# Minibinder design against a clostridial anaerobic benzoate catabolism regulator

The target was an anaerobic benzoate catabolism transcriptional regulator from Clostridia, or possibly one domain of it.

Target sequence: MEYFEILGIIVCEMRKEKKMSRKTLAMETGYSSTQIGRLERGKIKNPAYKMIAEIENVLDINMRSEIENFANKSDDKIAGIYKN

Starting binder, an 84-residue minibinder: MSEEEEELRNVIWQLYLMKYYLIFMKKRIKKGGLKEPIEKVRAGVERYREILEKAAKSASDEELVKEAEAALSSLLELIRELES

The site was mostly helical. It included the target's hydrophobic Tyr3, Ile6, Leu7, Tyr49, Ile52, Met63, Ile67, Phe70 and Ala71, the charged Glu2, Arg64 and Asp75, and a loop from Lys45 to Pro47. The starting binder faced it mainly with helix 1.

Every structure and binding outcome here came from computation, not experiment. Each variant was made from, and compared with, the template: the best design up to that point. All replacements were in the binder.

## 1. Y21F + E67M

The Y21F + E67M replacements were predicted to be roughly neutral for affinity, and the template was kept. Binder Tyr21, on helix 1, had packed against target Glu2, Tyr3 and Ile6 and hydrogen-bonded to the backbone of target Met1. Phenylalanine kept the packing and lay against Met1, but had no hydroxyl for the bond. On helix 3, Met67 gave up the glutamate's salt bridge to target Arg64. Neither polar contact appeared essential.

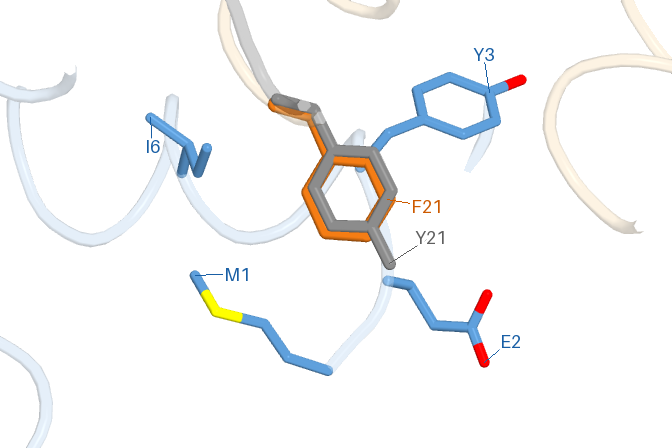
Y21F near target Met1, Glu2, Tyr3 and Ile6, with the old side chain in gray, the new one in orange and target residues in blue. These views use one predicted model apiece and draw its polar contacts as dashes; the text goes by what most predictions agree on, which may be fewer bonds.

## 2. M18I + F24E

Relative to the template, M18I + F24E made the predicted interaction far weaker. On helix 1, binder Met18 had touched target Tyr3, while binder Phe24 had lain against target Met1, Phe70, Ala71 and Ile78. The variant could not be placed reliably on the target. A carboxylate in that nonpolar patch was the likelier cause, although the replacements were not separated.

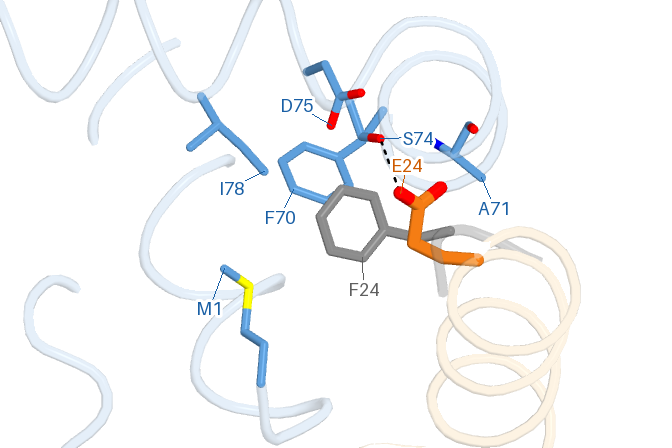
F24E among target Met1, Phe70, Ala71 and Ile78.

## 3. M18L + E36D

On its own, the M18L + E36D variant was expected to bind about as tightly as the template, which was retained. Binder Leu18 lost the contact with target Tyr3, while shortening Glu36 on helix 2 removed a close, like-charged approach to target Glu2. The binder also shifted: its Trp13 and Gln14 hydrogen-bonded to the backbone of target Pro47, while its Tyr20 and Tyr21 lost some contacts. Gains and losses may have cancelled.

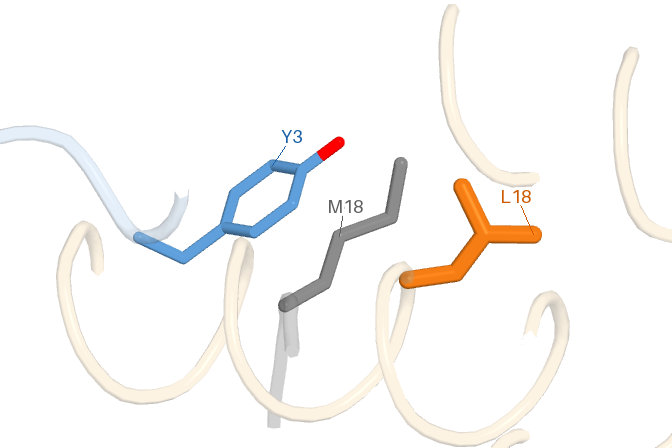
M18L beside target Tyr3.

## 4. Y20R + F24I

Were Y20R + F24I adopted, the target would be held more weakly, according to the prediction. Binder Tyr20, a helical turn from Phe24, had covered target Ile67, Glu68 and Ala71. Arginine brought charge to this partly nonpolar surface, and isoleucine offered less area than the phenylalanine ring. Either could have hurt, but the variant's binding mode was too uncertain to tell.

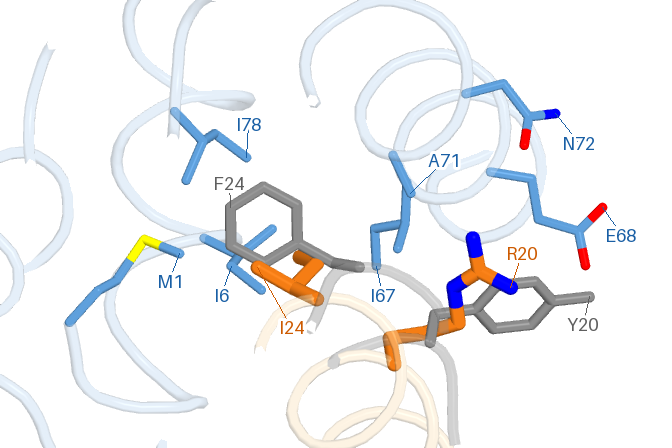
Y20R + F24I near target Met1, Ile67, Glu68, Ala71 and Ile78.

## 5. Q14E + Y20L

With Q14E + Y20L, predicted affinity fell. Binder Gln14, on helix 1, had only grazed target Tyr3 and the Lys45 to Pro47 loop. Glutamate removed its ability to donate hydrogen bonds, and leucine put a branched side chain where the flat ring of binder Tyr20 had met target Ile67. No dependable complex emerged, leaving the cause open.

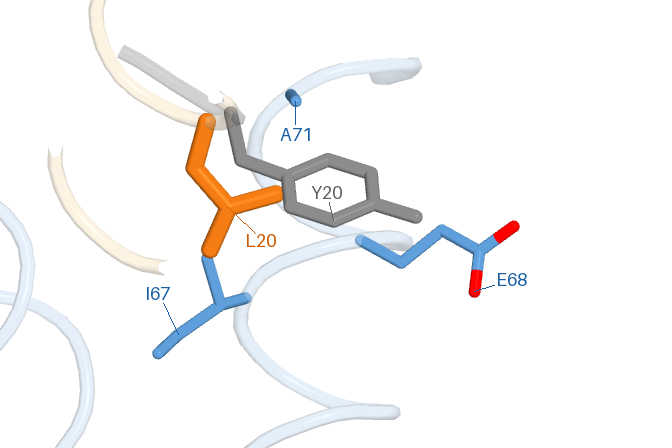
Y20L laid onto the template's pose, near target Ile67, Glu68 and Ala71.

## 6. Y16H

The Y16H replacement reduced predicted affinity. Binder Tyr16, on helix 1, had packed against target Arg64, whose long side chain offers a nonpolar stem as well as a charged tip. The histidine variant had no well-defined placement. As this was a single change, it suggested that a smaller, more polar ring was a poorer partner for that stem.

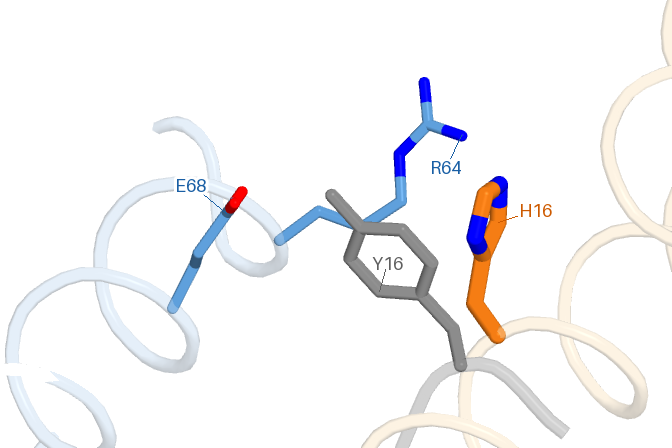
Y16H beside target Arg64 and Glu68.

## 7. Y16L + I23K

Compared with the template, Y16L + I23K strengthened the predicted interaction, and the variant became the new template. Binder Leu16 still packed against target Arg64, so an aromatic ring was apparently unnecessary. Further along helix 1, Lys23 lost the isoleucine's contact with target Ala71.

Elsewhere, binder Asn10 traded a hydrogen bond to the backbone of target Tyr49 for one to target Asn46. Binder Arg28 gained a salt bridge to target Asp75 and a hydrogen bond to the backbone of target Lys73, and binder Glu36 no longer sat close to target Glu2. These adjustments may explain the gain, which could not be assigned to either replacement.

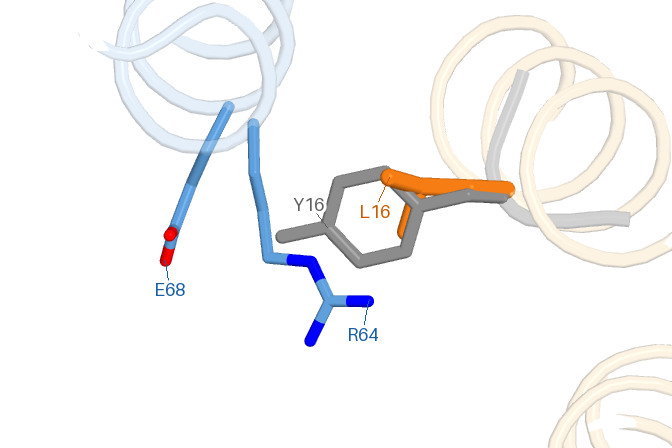
Y16L beside target Arg64 and Glu68.

## 8. M1Y + K40Y

The M1Y + K40Y variant was predicted to bind far less tightly than the template. The binder's own Met1, in its terminal loop, had rested on target Tyr49. Its Lys40, on helix 2, had packed against target Glu2 and formed a salt bridge that tyrosine cannot make. Losing that pairing was a plausible cause, but the model gave no trustworthy arrangement and both positions had changed.

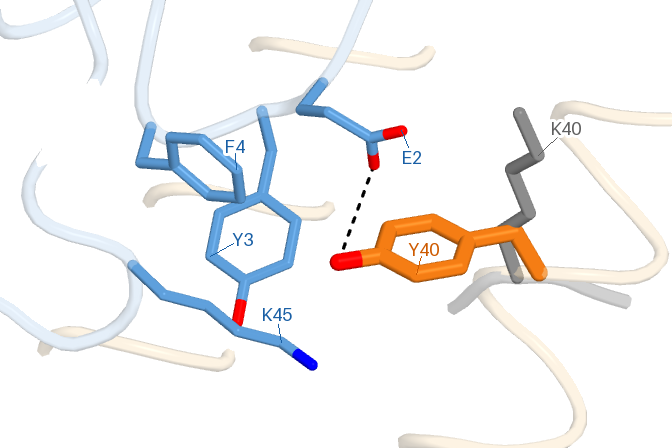
K40Y near target Glu2, Tyr3, Phe4 and Lys45.

## 9. Y20A

With Y20A adopted, the target was expected to be held more tightly, and this variant took over as the template. Binder Ala20 touched only target Ile67, giving up the tyrosine's contacts with Glu68 and Ala71. Binder Phe24 also lost target Ala71, and binder Arg28 lost its backbone hydrogen bond. The lost contacts did not explain the gain. A small, helix-favoring residue may simply have let helix 1 sit more comfortably, which would also fit the setbacks with arginine and leucine here.

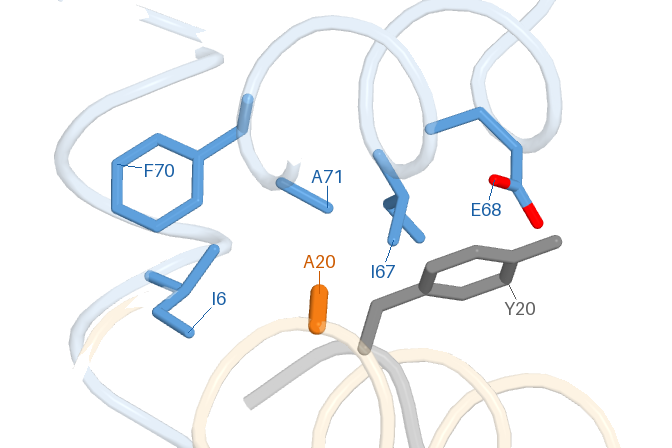
Y20A near target Ile6, Ile67, Glu68 and Ala71.

## 10. Q14R + L16M

With Q14R + L16M, computed affinity dropped sharply. Binder Gln14 had skirted target Tyr3 and the loop containing Lys45, and binder Leu16 had packed against target Arg64 and Ile67. Arginine may have crowded the loop or been repelled by its lysine, while flexible methionine may have packed less firmly than leucine. Without a credible model of the complex, both ideas remained conjecture.

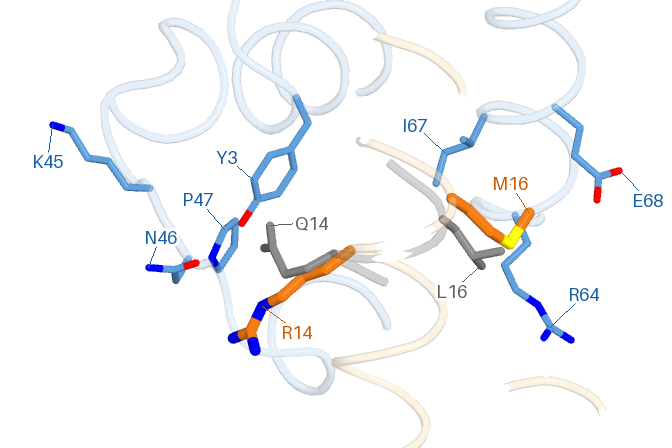
Q14R + L16M near target Lys45, Asn46, Pro47, Arg64 and Ile67.

## 11. W13I + K27R

The W13I + K27R replacements greatly enhanced predicted affinity, and both were carried forward in a new template. On helix 1, binder Ile13 kept the tryptophan's contacts with target Tyr49 and Ile67 but lost Ile52, and neighboring binder Ile12 now packed against target Arg64. Binder Lys27 had only brushed target Ala71 to Lys73, whereas Arg27 hydrogen-bonded to the backbone of Ala71. A guanidinium group suits an exposed carbonyl near a helix end, though this variant did not separate that bond from the repacking.

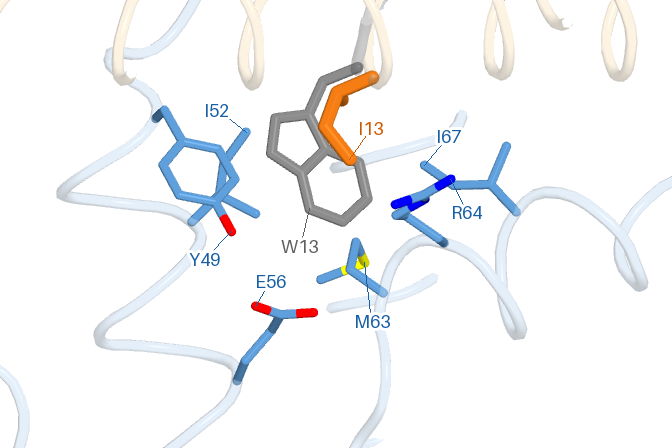
W13I among target Tyr49, Ile52, Met63, Arg64 and Ile67.

## 12. R9Y

Relative to the template, R9Y made the modelled interaction neither clearly stronger nor weaker, and it was not adopted. Binder Arg9, early in helix 1, had packed against target Tyr49. Tyrosine kept that contact, reached target Ile52 and Arg64, and hydrogen-bonded to target Glu56. Meanwhile binder Ile13 exchanged target Tyr49 for Arg64. The broader footprint brought no evident benefit.

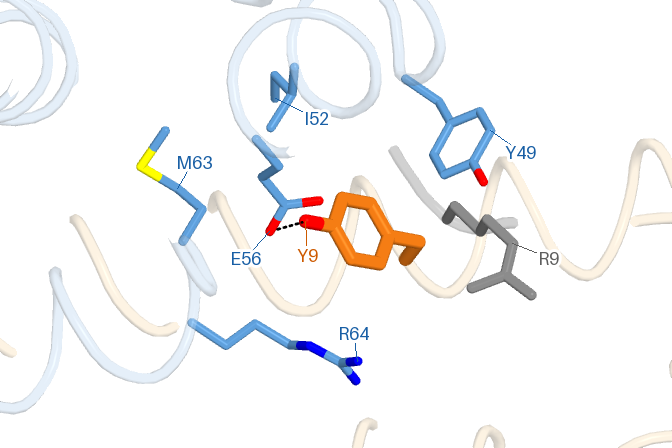
R9Y near target Tyr49, Ile52, Glu56 and Arg64.

## 13. I13F + L17Y

The I13F + L17Y variant was expected to bind much less tightly than the template. Binder Phe13 added contacts with target Met63 and Arg64. One turn along, binder Leu17 had nestled against target Ile6, Leu7 and Ile67, and tyrosine exchanged Ile6 for Tyr3. Binder Asn10 lost a hydrogen bond to the backbone of target Pro47, and binder Ile12 left target Arg64. Since position 13 had previously accommodated tryptophan, the bulky, hydroxyl-bearing Tyr17 in an aliphatic pocket was the stronger suspect.

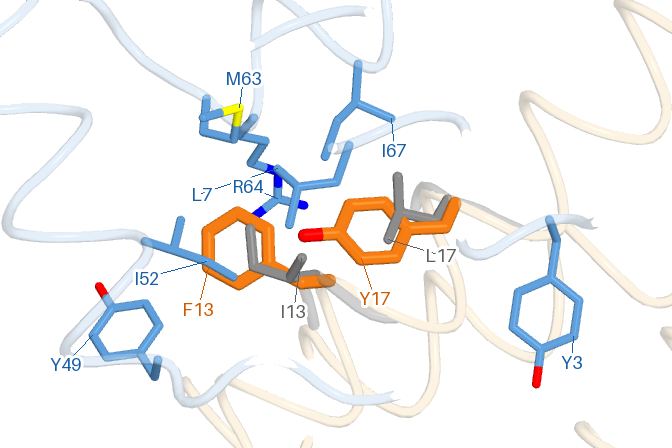
I13F + L17Y near target Tyr3, Leu7, Tyr49, Met63 and Ile67.

## 14. R9Y + I13W

Had R9Y + I13W been adopted, the target would have been held about equally tightly, by prediction, so the template stood. Binder Tyr9 packed against target Tyr49, as arginine had, and the restored Trp13 added target Ile52 and Met63 to the isoleucine's contacts. Because R9Y alone was also neutral, tryptophan and isoleucine seemed roughly interchangeable here. That pointed indirectly to Arg27 as the source of the gain in variant 11.

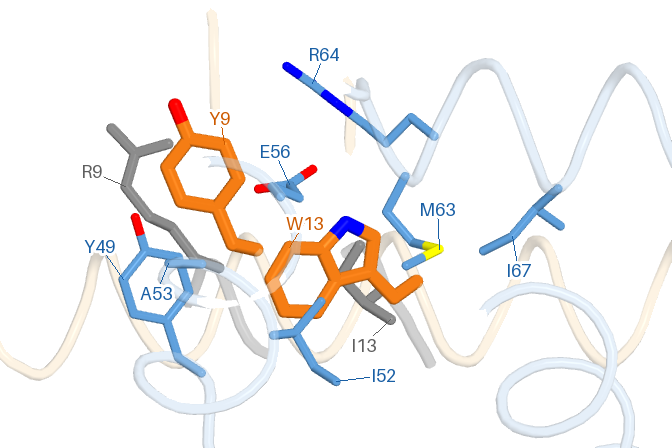
R9Y + I13W near target Tyr49, Ile52, Met63 and Ile67.

## 15. A20M + E67Y

With A20M + E67Y, predicted affinity fell steeply. Binder Met20 reached beyond target Ile67 to Ile6 and Ala71, while binder Tyr67 packed against target Arg64 in place of the salt bridge. That bridge had seemed dispensable in variant 1, so renewed bulk at position 20 was the likelier problem, although an effect of the tyrosine could not be excluded.

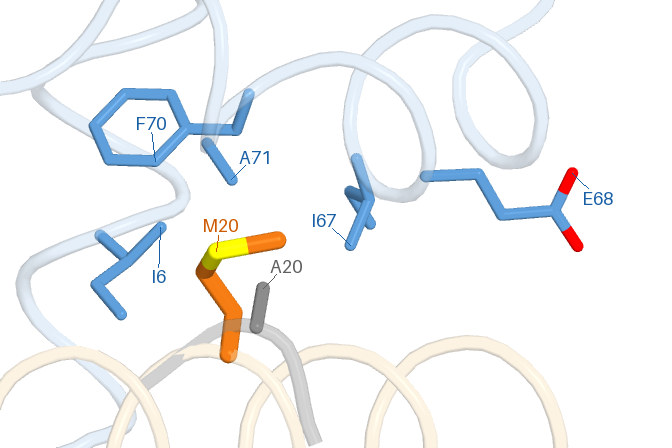
A20M near target Ile6, Ile67 and Ala71.

## 16. M18I + G44A

The M18I + G44A replacements enhanced predicted affinity, and the variant became the template. Binder Ile18 packed against target Tyr3, as methionine had. On helix 2, Gly44 had made no lasting contact, but the alanine methyl group also reached Tyr3. Added nonpolar cover for that ring, and alanine's greater helix propensity, may have outweighed several losses, including binder Tyr21's hydrogen bond to target Met1 and binder Ile13's packing against target Tyr49. Neither replacement was isolated, but the tolerance of Ile18 further implicated F24E in variant 2.

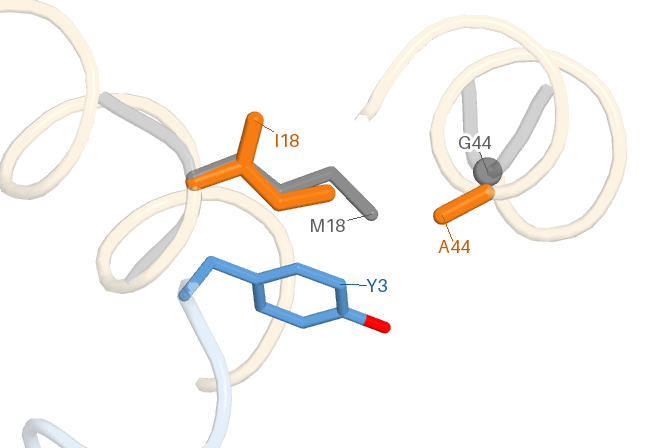
M18I + G44A beside target Tyr3.

## 17. I18L + V41M

Against the template, I18L + V41M weakened the predicted interaction. Binder Leu18 still met target Tyr3, but on helix 2, Met41 lost the valine's glancing contact with it. Binder Tyr48 lost a hydrogen bond to target Asn46, binder Ile13 traded target Met63 for Tyr49, and binder Tyr21 regained its bond to target Met1. These mixed changes did not clearly explain the decline, though packing around Tyr3 may have been disturbed.

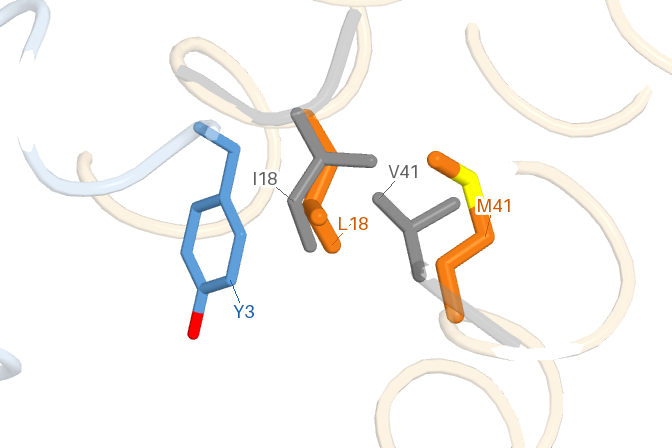
I18L + V41M beside target Tyr3.

## The final design

The best design overall was variant 16, which carried W13I + Y16L + M18I + Y20A + I23K + K27R + G44A. It had a confidently modelled interface and was predicted to bind far better than the starting binder.

Final sequence: MSEEEEELRNVIIQLLLIKAYLKFMKRRIKKGGLKEPIEKVRAAVERYREILEKAAKSASDEELVKEAEAALSSLLELIRELES

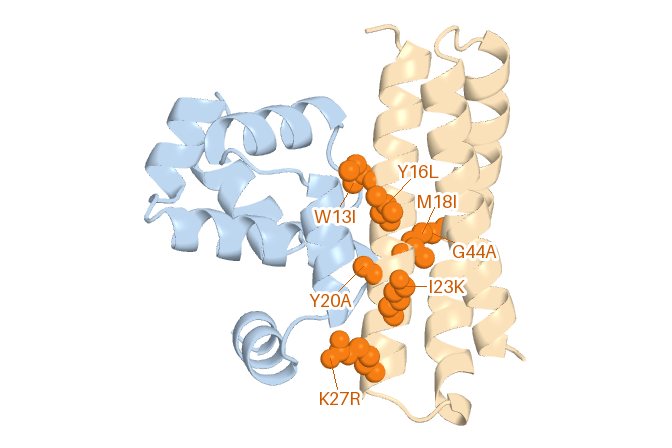
The final complex, with the target in pale blue, the binder in pale orange and side chains differing from the start as orange spheres.

## What the predictions favored

The predictions favored a hydrophobic face on binder helix 1. Ile13 met target Met63 and Ile67, with tryptophan also tolerated. Leu17 sat against target Ile6, Leu7 and Ile67, Leu16 and Ile12 against target Arg64, and Phe24 against target Met1, Phe70 and Ile78. Position 20 did best as alanine. Target Tyr3 was covered by binder Ile18, Ala44 and an aromatic residue at position 21.

Around this core, the favored design had polar partners: binder Asn10, Gln14 and Tyr48 for target Asn46, binder Arg27 for the backbone of target Ala71, and binder Arg28 and Lys40 for target Asp75 and Glu2.

The clearest things to avoid were histidine at binder position 16 and a return to tyrosine at 20. Paired replacements also argued, less directly, against other bulky residues at 20, charge at 14 or 24, tyrosine at 17 and loss of Lys40. More contacts did not reliably mean tighter predicted binding.